# A minibinder on the surface of ArsD

Let's begin with the surface our binder covers. The target is ArsD from Clostridia, a metallochaperone for arsenite efflux. One side of the site is made of loops, rich in cysteine and small residues. The other is helical, with leucines and a phenylalanine beside charged side chains.

Here is the target: MKKLDVYEPAMCCSTGVCGPSVDPKLVQFAQDVRWLEAQGATVNRYNLAQSLQAFADSSLIRAALEKEGNKALPAFVMNDAILLKGRYPSRDELAQWFGIGM

And here is the starting binder, a helical protein of 94 residues: SKEKKEEKEIEEELKKIEALAEKYEKKGLLNDEKVKKELTKLLEDLANKIGVFGVKYEGFREKMKKFKDRLMKIAHKFRLDEIKKFIYYLFVSQ

Predicted structure:
């Protein structure tokens, strides 16, 4: 089973709906995560404000932050490699990473 | 040191935001939507810089709490509800 580790900036919430604000990209990504999990994938999400030690424990993420600062976030890691930085993937990109037929 | 220099930069940025917020308050702009959006972006950017600094320098993590009251003061005054949650959690022990 493939595992995706997601390192996110200090954001309001993972649903994309927090108070009066709605972020459509985060709403879509939350739906995509549920879609992946329904197919048996593991998706771990780490928020900089709440999971700082997870960031510090990853040499990949520390190196990216040293080089690019918070612009390296969000960062998407699979098989010890950063697949994407600085934006959220589409469902098509996620399907490709997980080898899910489209 | 590099750590001390970066910490000083964070302090200076926060002081600029505090001065800007005080200016907006004196102008009666506490509920102005453009002001709230500007301050929310500035606080979010600074919160991310503080978090990154805490990832880079373990010793800074205990110092992160000294910024809490100052950041929250601005967020409360301008009713920046979405950023208040991030500021609150930024000081959760890791």
């Amino acid at each position: 089973m493939k595992k995706l580790d997601v390192y996110e900036p200090a954001m309001c919430c993972s649903t994309g709906v927090c108070g009066p604000s709605v972020d459509p990209k985060l709403v879509q990504f939350a739906q995509d995560v549920r879609w992946l999990e329904a197919q048996g994938a593991t998706v771990n999400r780490y928020n900089l404000a709440q999971s700082l030690q997870a960031f510090a424990d990853s040499s990949l993420i520390r190196a990216a932050l040293e080089k690019e600062g918070n612009k390296a976030l969000p960062a998407f890691v699979m098989n010890d490699a950063i697949l994407l930085k600085g934006r959220y993937p589409s469902r098509d990109e996620l399907a490709q990473w997980f080898g899910i037929g489209m | 040191s590099k750590e001390k220099k970066e910490e000083k930069e964070i302090e200076e940025e926060l002081k600029k935001i505090e001065a800007l917020a005080e200016k907006y308050e004196k102008k009666g702009l506490l509920n102005d939507e453009k002001v709230k959006k500007e301050l929310t972006k500035l606080l979010e950017d600074l919160a991310n810089k503080i978090g990154v600094f805490g990832v880079k320098y373990e010793g800074f993590r205990e110092k992160m709490k000294k910024f809490k009251d100052r950041l929250m003061k601005i967020a409360h005054k301008f009713r920046l509800d979405e950023i208040k949650k991030f500021i609150y959690y930024l000081f959760v022990s890791q």

Every structure and binding effect we discuss is predicted by computation, and none is measured.

At the outset, the binder's helix 2 lays V52 and V55 against the target's helical patch, around L65, while its N48 hydrogen-bonds to the backbone of target A10. Helix 4 meets the loops, with binder F86 over target A10, M11 and C12. We compare each variant with the incumbent, the best design so far.

## Helix 2 and the helical patch

Bearing E44Q+R61T, the binder is predicted to bind the target far less strongly. In the incumbent, binder E44 only brushes target A10 and M11, while R61, on helix 3, rests against target L52 and hydrogen-bonds to Q53. The variant removes both charges and shortens the side chain at 61. It yields no reliable complex, so we have no new contacts to inspect and cannot divide the blame.

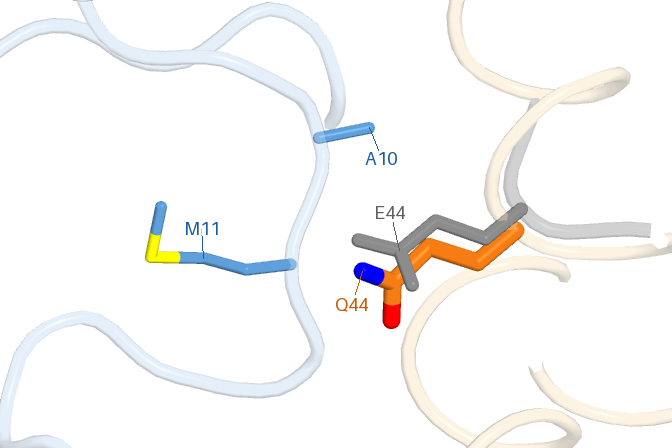
Binder mutation E44Q near target A10 and M11, with the old side chain in gray, the new one in orange and target residues in blue. Each close-up shows one of several predicted models, with close polar atoms joined by dashes; the discussion ignores those that don't recur across predictions.

Variant V52L+Y89K is predicted to lower affinity. Binder V52 sits against target L65, G69 and N70. Leucine keeps those neighbours and also reaches target L48, but binder V55 loses touch with target L65. On helix 4, lysine meets target Q50 as the tyrosine does. Perhaps the longer leucine props helix 2 away from the surface, though the lysine could contribute too.

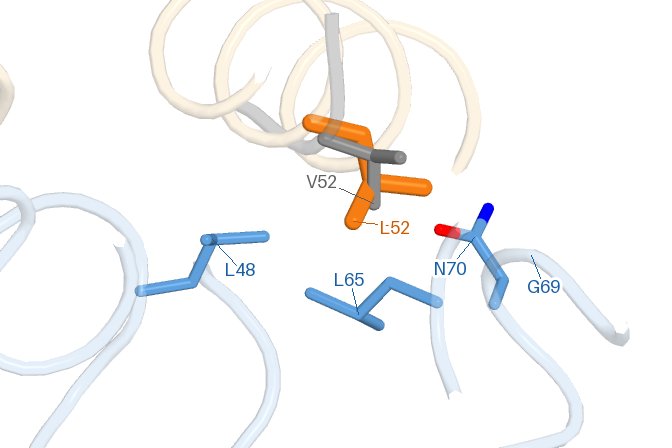
Binder V52L among target L48, L65, G69 and N70.

So here's the deal with V52Y: it is predicted to bind worse. The tyrosine hydrogen-bonds to the backbone of target L65 and still touches L65 and G69, but gives up N70. With only one mutation, we can infer that this spot suits a compact valine better than a large ring, even one that brings a hydrogen bond.

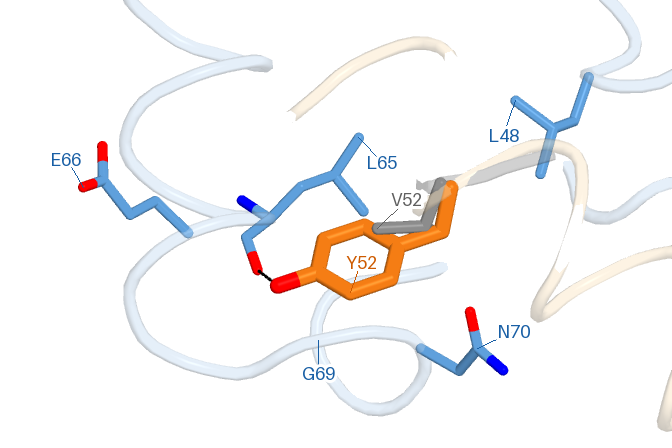
Binder V52Y with target L48, L65, E66, G69 and N70.

## Around the cysteine loop

Take K56Y+E82F, which the prediction classes as strongly affinity-reducing. In the incumbent, binder K56 forms a salt bridge with target E66, and binder E82, on helix 4, lies against target C12. Two flexible, charged side chains become rigid aromatics, and no trustworthy binding mode emerges. Crowding at either site is plausible, but we cannot see it.

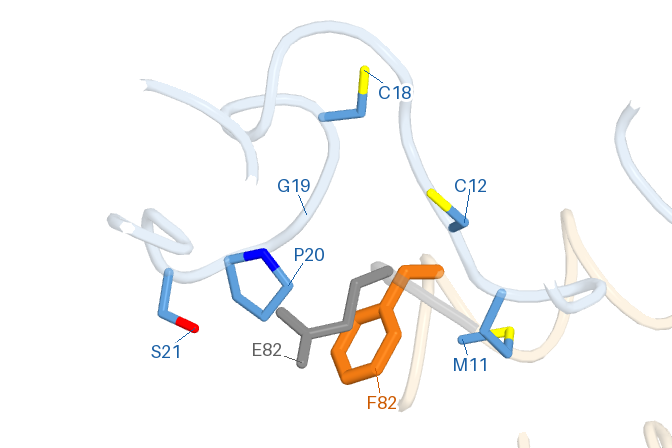
Binder E82F beside target M11, C12, C18, G19, P20 and S21.

The binder is altered by G51Q+E82D, and its predicted grip loosens greatly. Binder G51, on helix 2, just grazes target L48 and L52, so glutamine adds a side chain where there may be little room. Aspartate keeps the charge of E82 but shortens its reach toward target C12. Again the complex cannot be placed with confidence, and either mutation could be responsible.

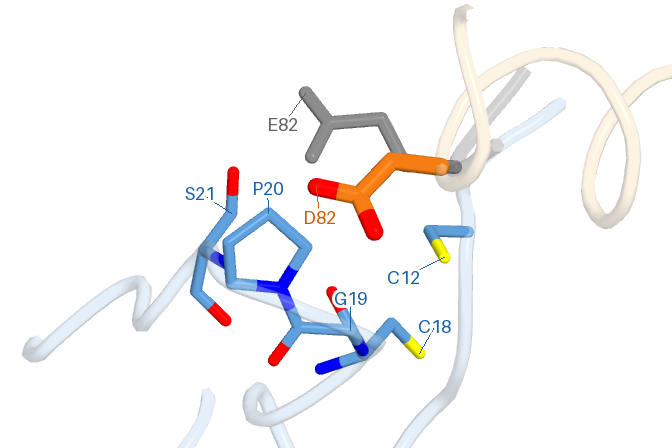
Binder E82D, with the variant laid onto the earlier design's pose, near target C12, C18, G19, P20 and S21.

With E82T, the predicted hold on the target is essentially unchanged. Threonine leaves target C12 and only skims S21, while binder F86 picks up target C13. Neither the charge nor the length of glutamate seems essential here. The starting design remains the incumbent.

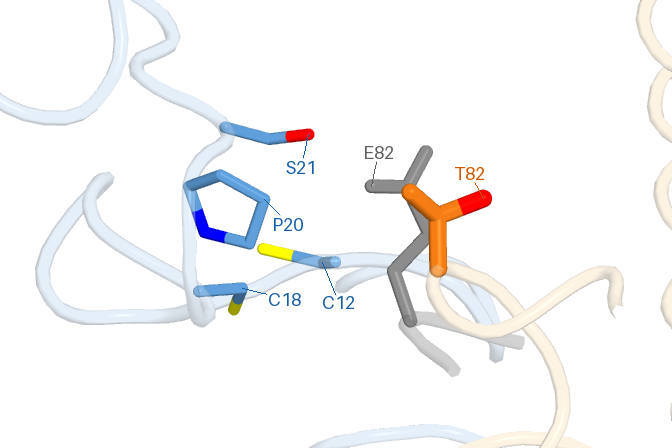
Binder E82T near target C12, C18, P20 and S21.

Bearing F86V+I87V, the binder is predicted to bind more strongly. Binder F86 spans target A10, M11 and C12, whereas valine touches just M11. Position 87 makes no lasting contact before or after. Now look along the helix: binder K85 gains target C12, Y89 gains target A49, and L90 forms a backbone-to-backbone hydrogen bond with A49. Removing the ring may let helix 4 settle closer, although we cannot separate the two mutations. Both go into the new incumbent.

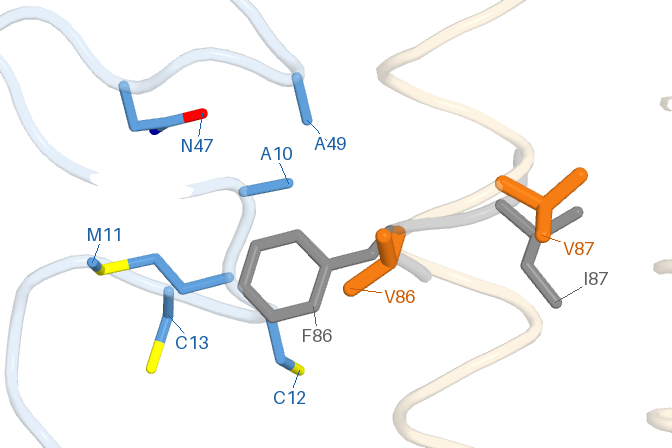
Binder F86V+I87V with target A10, M11, C12, C13, N47 and A49.

## Across the site, from helix 3 to the tail

Variant R61I is predicted to enhance affinity. Isoleucine keeps the arginine's contact with target L52 and drops its hydrogen bond to Q53. Elsewhere, binder Y89 reaches target C12, and L90 loses its backbone bond to target A49. So we give up hydrogen bonds and still come out ahead, perhaps because a hydrophobic side chain is a better neighbour for leucine than a flexible, charged one. We carry R61I forward.

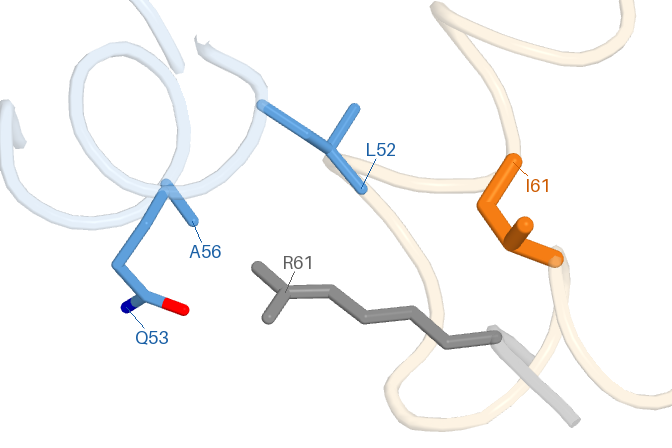
Binder R61I beside target L52, Q53 and A56.

What about T40H? It is expected to bind about the same. Neither threonine nor histidine at this helix 2 position makes steady contact with the target, so the ring seems to have nothing to work with. The incumbent stays.

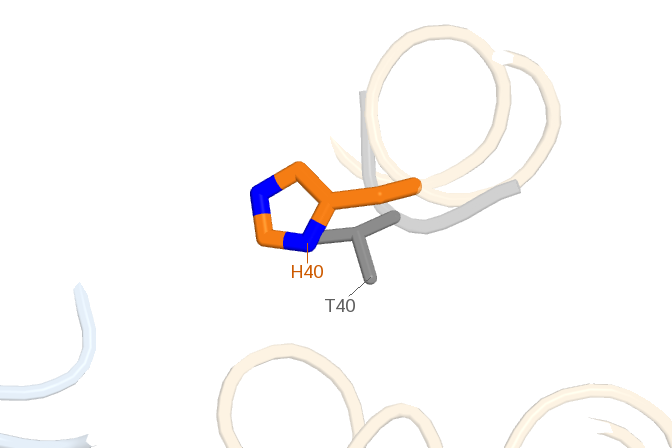
Binder T40H, with no target residue close enough to be drawn.

Next is Q94A, and its predicted class is affinity-reducing. In the incumbent, the binder's terminal glutamine hydrogen-bonds to the backbone of target A49 and leans on target L52. Alanine does neither. Binder S93 takes over a bond to A49 and touches target Q50, and binder N48 meets target N70, while Y89 loses target C12. Those gains apparently cannot replace the glutamine, which seems to anchor the tail.

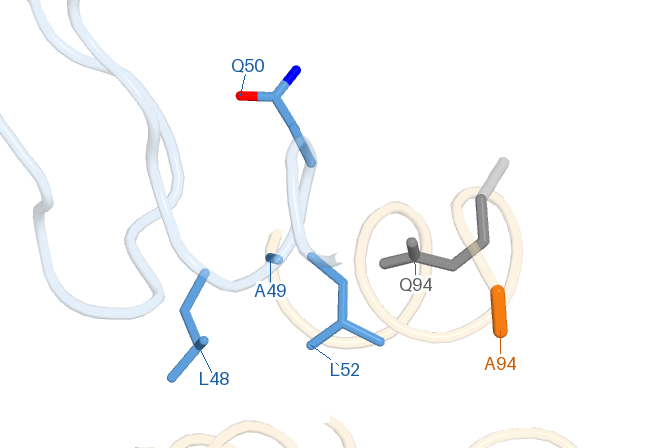
Binder Q94A near target L48, A49, Q50 and L52.

The binder is altered by V86L+L90T, which greatly loosens its modelled grip. At 86, leucine touches target A10 and M11, where the incumbent's valine touches M11 and C12. At 90, threonine keeps contact with target A49 and adds a backbone hydrogen bond. But binder I61 loses target L52, and Q94 loses its bond to A49. Extra bulk at 86, less hydrophobic surface at 90, or both may unseat helix 4.

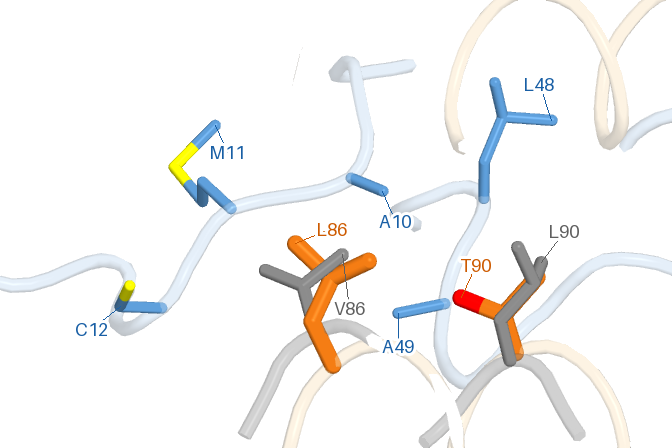
Binder V86L+L90T with target A10, M11, C12, L48 and A49.

With K56L+Y89D, the predicted hold tightens. Binder K56 gives up its salt bridge to target E66, and leucine instead nestles against R62, L65 and E66, presumably using the carbon stems of the charged residues. Binder V55 also gains target A56. At 89, aspartate keeps target A49 and Q50 and adds a hydrogen bond to Q50, while positions 86 and 89 both let go of target C12. Each mutation has a plausible benefit, and neither is isolated. The pair joins the incumbent.

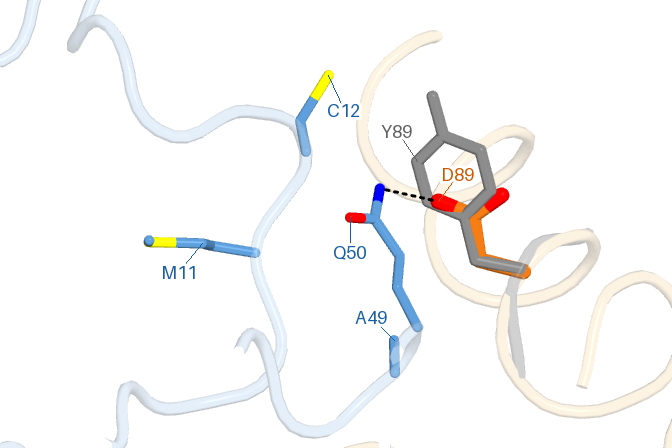
Binder Y89D near target M11, C12, A49 and Q50.

## The rim and the centre

Bearing F91A+S93H, the binder is predicted to bind less strongly. Neither original residue holds the target steadily. Histidine now meets target Q50, but binder Q94 loses its hydrogen bonds to the backbone of target A49 and L52. Removing F91 might weaken the binder's own support for its tail, or the histidine might displace it.

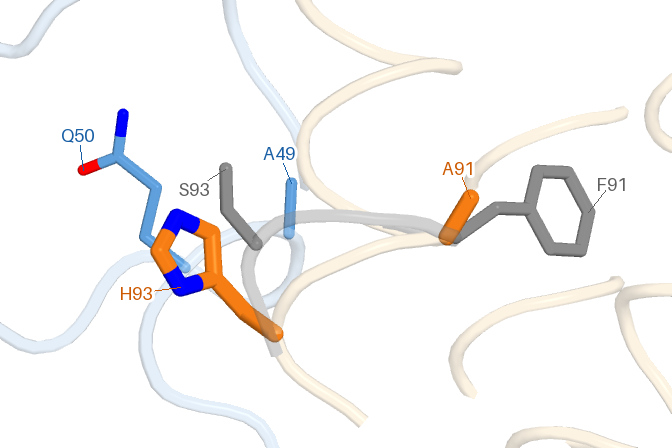
Binder F91A+S93H beside target A49 and Q50.

Variant E6R+S93H is predicted to preserve affinity. Position 6, on helix 1, has no steady contact with either charge, and H93 only grazes target Q50. Since the histidine is tolerated here, suspicion for the previous loss shifts toward F91A. We keep the incumbent.

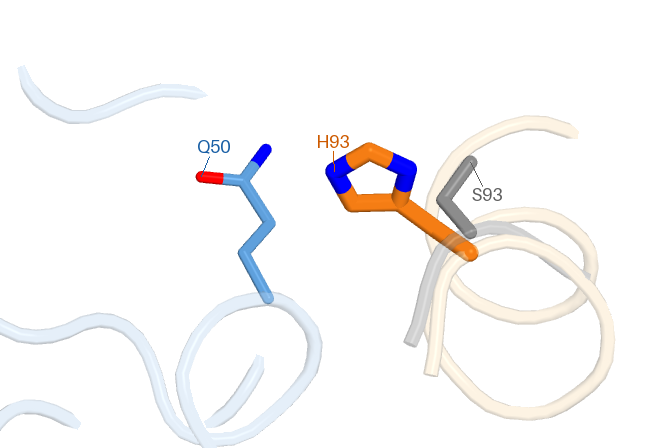
Binder S93H near target Q50.

Here's the deal with E82S+S93H: predicted binding is about the same. In the incumbent, binder E82 touches target C12 and hydrogen-bonds to S21. Serine keeps only C12, and H93 finds no lasting partner. Binder V86 regains target C12, while V52 loses target G69. As with threonine, a small polar residue seems adequate at 82, but we have no reason to switch.

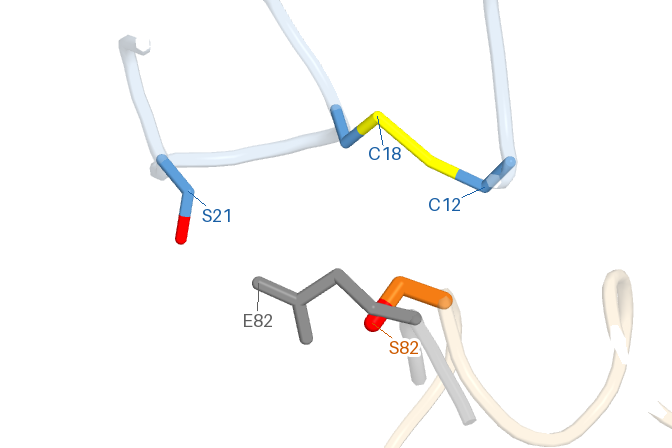
Binder E82S near target C12, C18 and S21.

For N48V+V52H, the prediction reads strongly affinity-reducing. Binder N48 touches target P9 and A10 and hydrogen-bonds to the A10 backbone. Valine touches A10 and N70, but its side chain cannot make that bond. Histidine at 52, like tyrosine, bonds to the backbone of target L65, yet it loses G69 and N70, and binder L56 slips off L65. Both footholds of helix 2 are disturbed, and either could drive the loss.

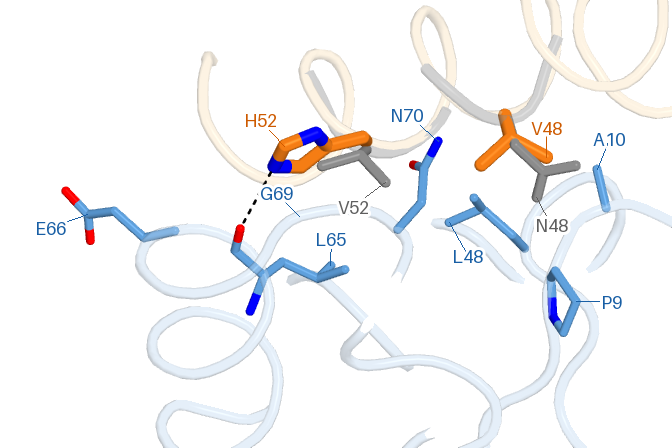
Binder N48V+V52H with target P9, A10, L48, L65, E66, G69 and N70.

The binder is altered by E6R alone, and its predicted grip stays much as it was. Neither glutamate nor arginine here engages the target, which probably explains why reversing the charge matters so little. The incumbent stands.

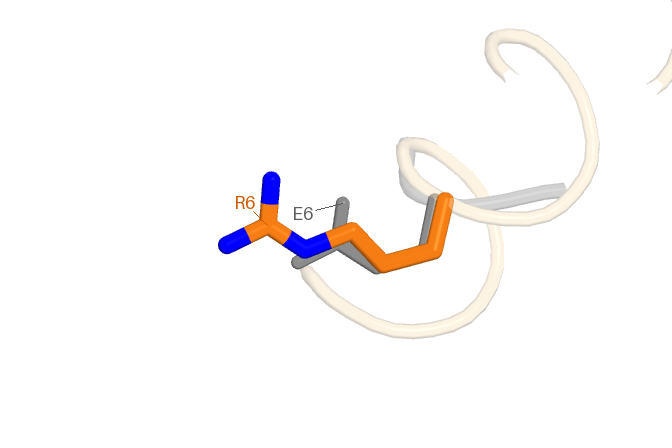
Binder E6R, with no target residue near enough to be shown.

## The whole interface

The best design carries K56L+R61I+F86V+I87V+Y89D. It is predicted to bind far better than the start, with a confidently modelled interface.

Here is its sequence: SKEKKEEKEIEEELKKIEALAEKYEKKGLLNDEKVKKELTKLLEDLANKIGVFGVLYEGFIEKMKKFKDRLMKIAHKFRLDEIKKVVYDLFVSQ

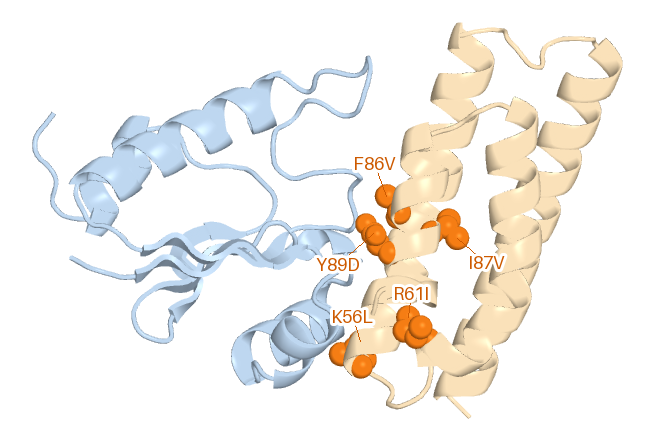
The final complex, with the target in pale blue, the binder in pale orange and side chains that differ from the start as orange spheres.

So what does ArsD want? Against its helical patch, the predictions favor modest hydrophobic side chains: valine at binder positions 52 and 55, and leucine at 56, all meeting target L65. Every larger residue tried at 52 appears in a variant with weaker predicted binding. Isoleucine is favored over arginine at 61, although its contact with target L52 is not a steady feature of the final model.

Against the loops, the predictions favor binder V86 on target M11 and L90 on target A49, surrounded by polar side chains. Binder N48 bonds to the backbone of target A10, K85 to that of C12, and Q94 to those of A49 and L52, while D89 bonds to target Q50. Position 82 accepts glutamate, threonine or serine, and the changes at binder positions 6 and 40 offer no gain.

The predictions argue against rings at binder position 52 and against trimming Q94. More tentatively, because these mutations come in pairs, they discourage bulk at 51 or 86, aromatics at 56 or 82, and the loss of N48, L90 or F91. On this surface, they favor a close fit over an extra hydrogen bond that disturbs its neighbours.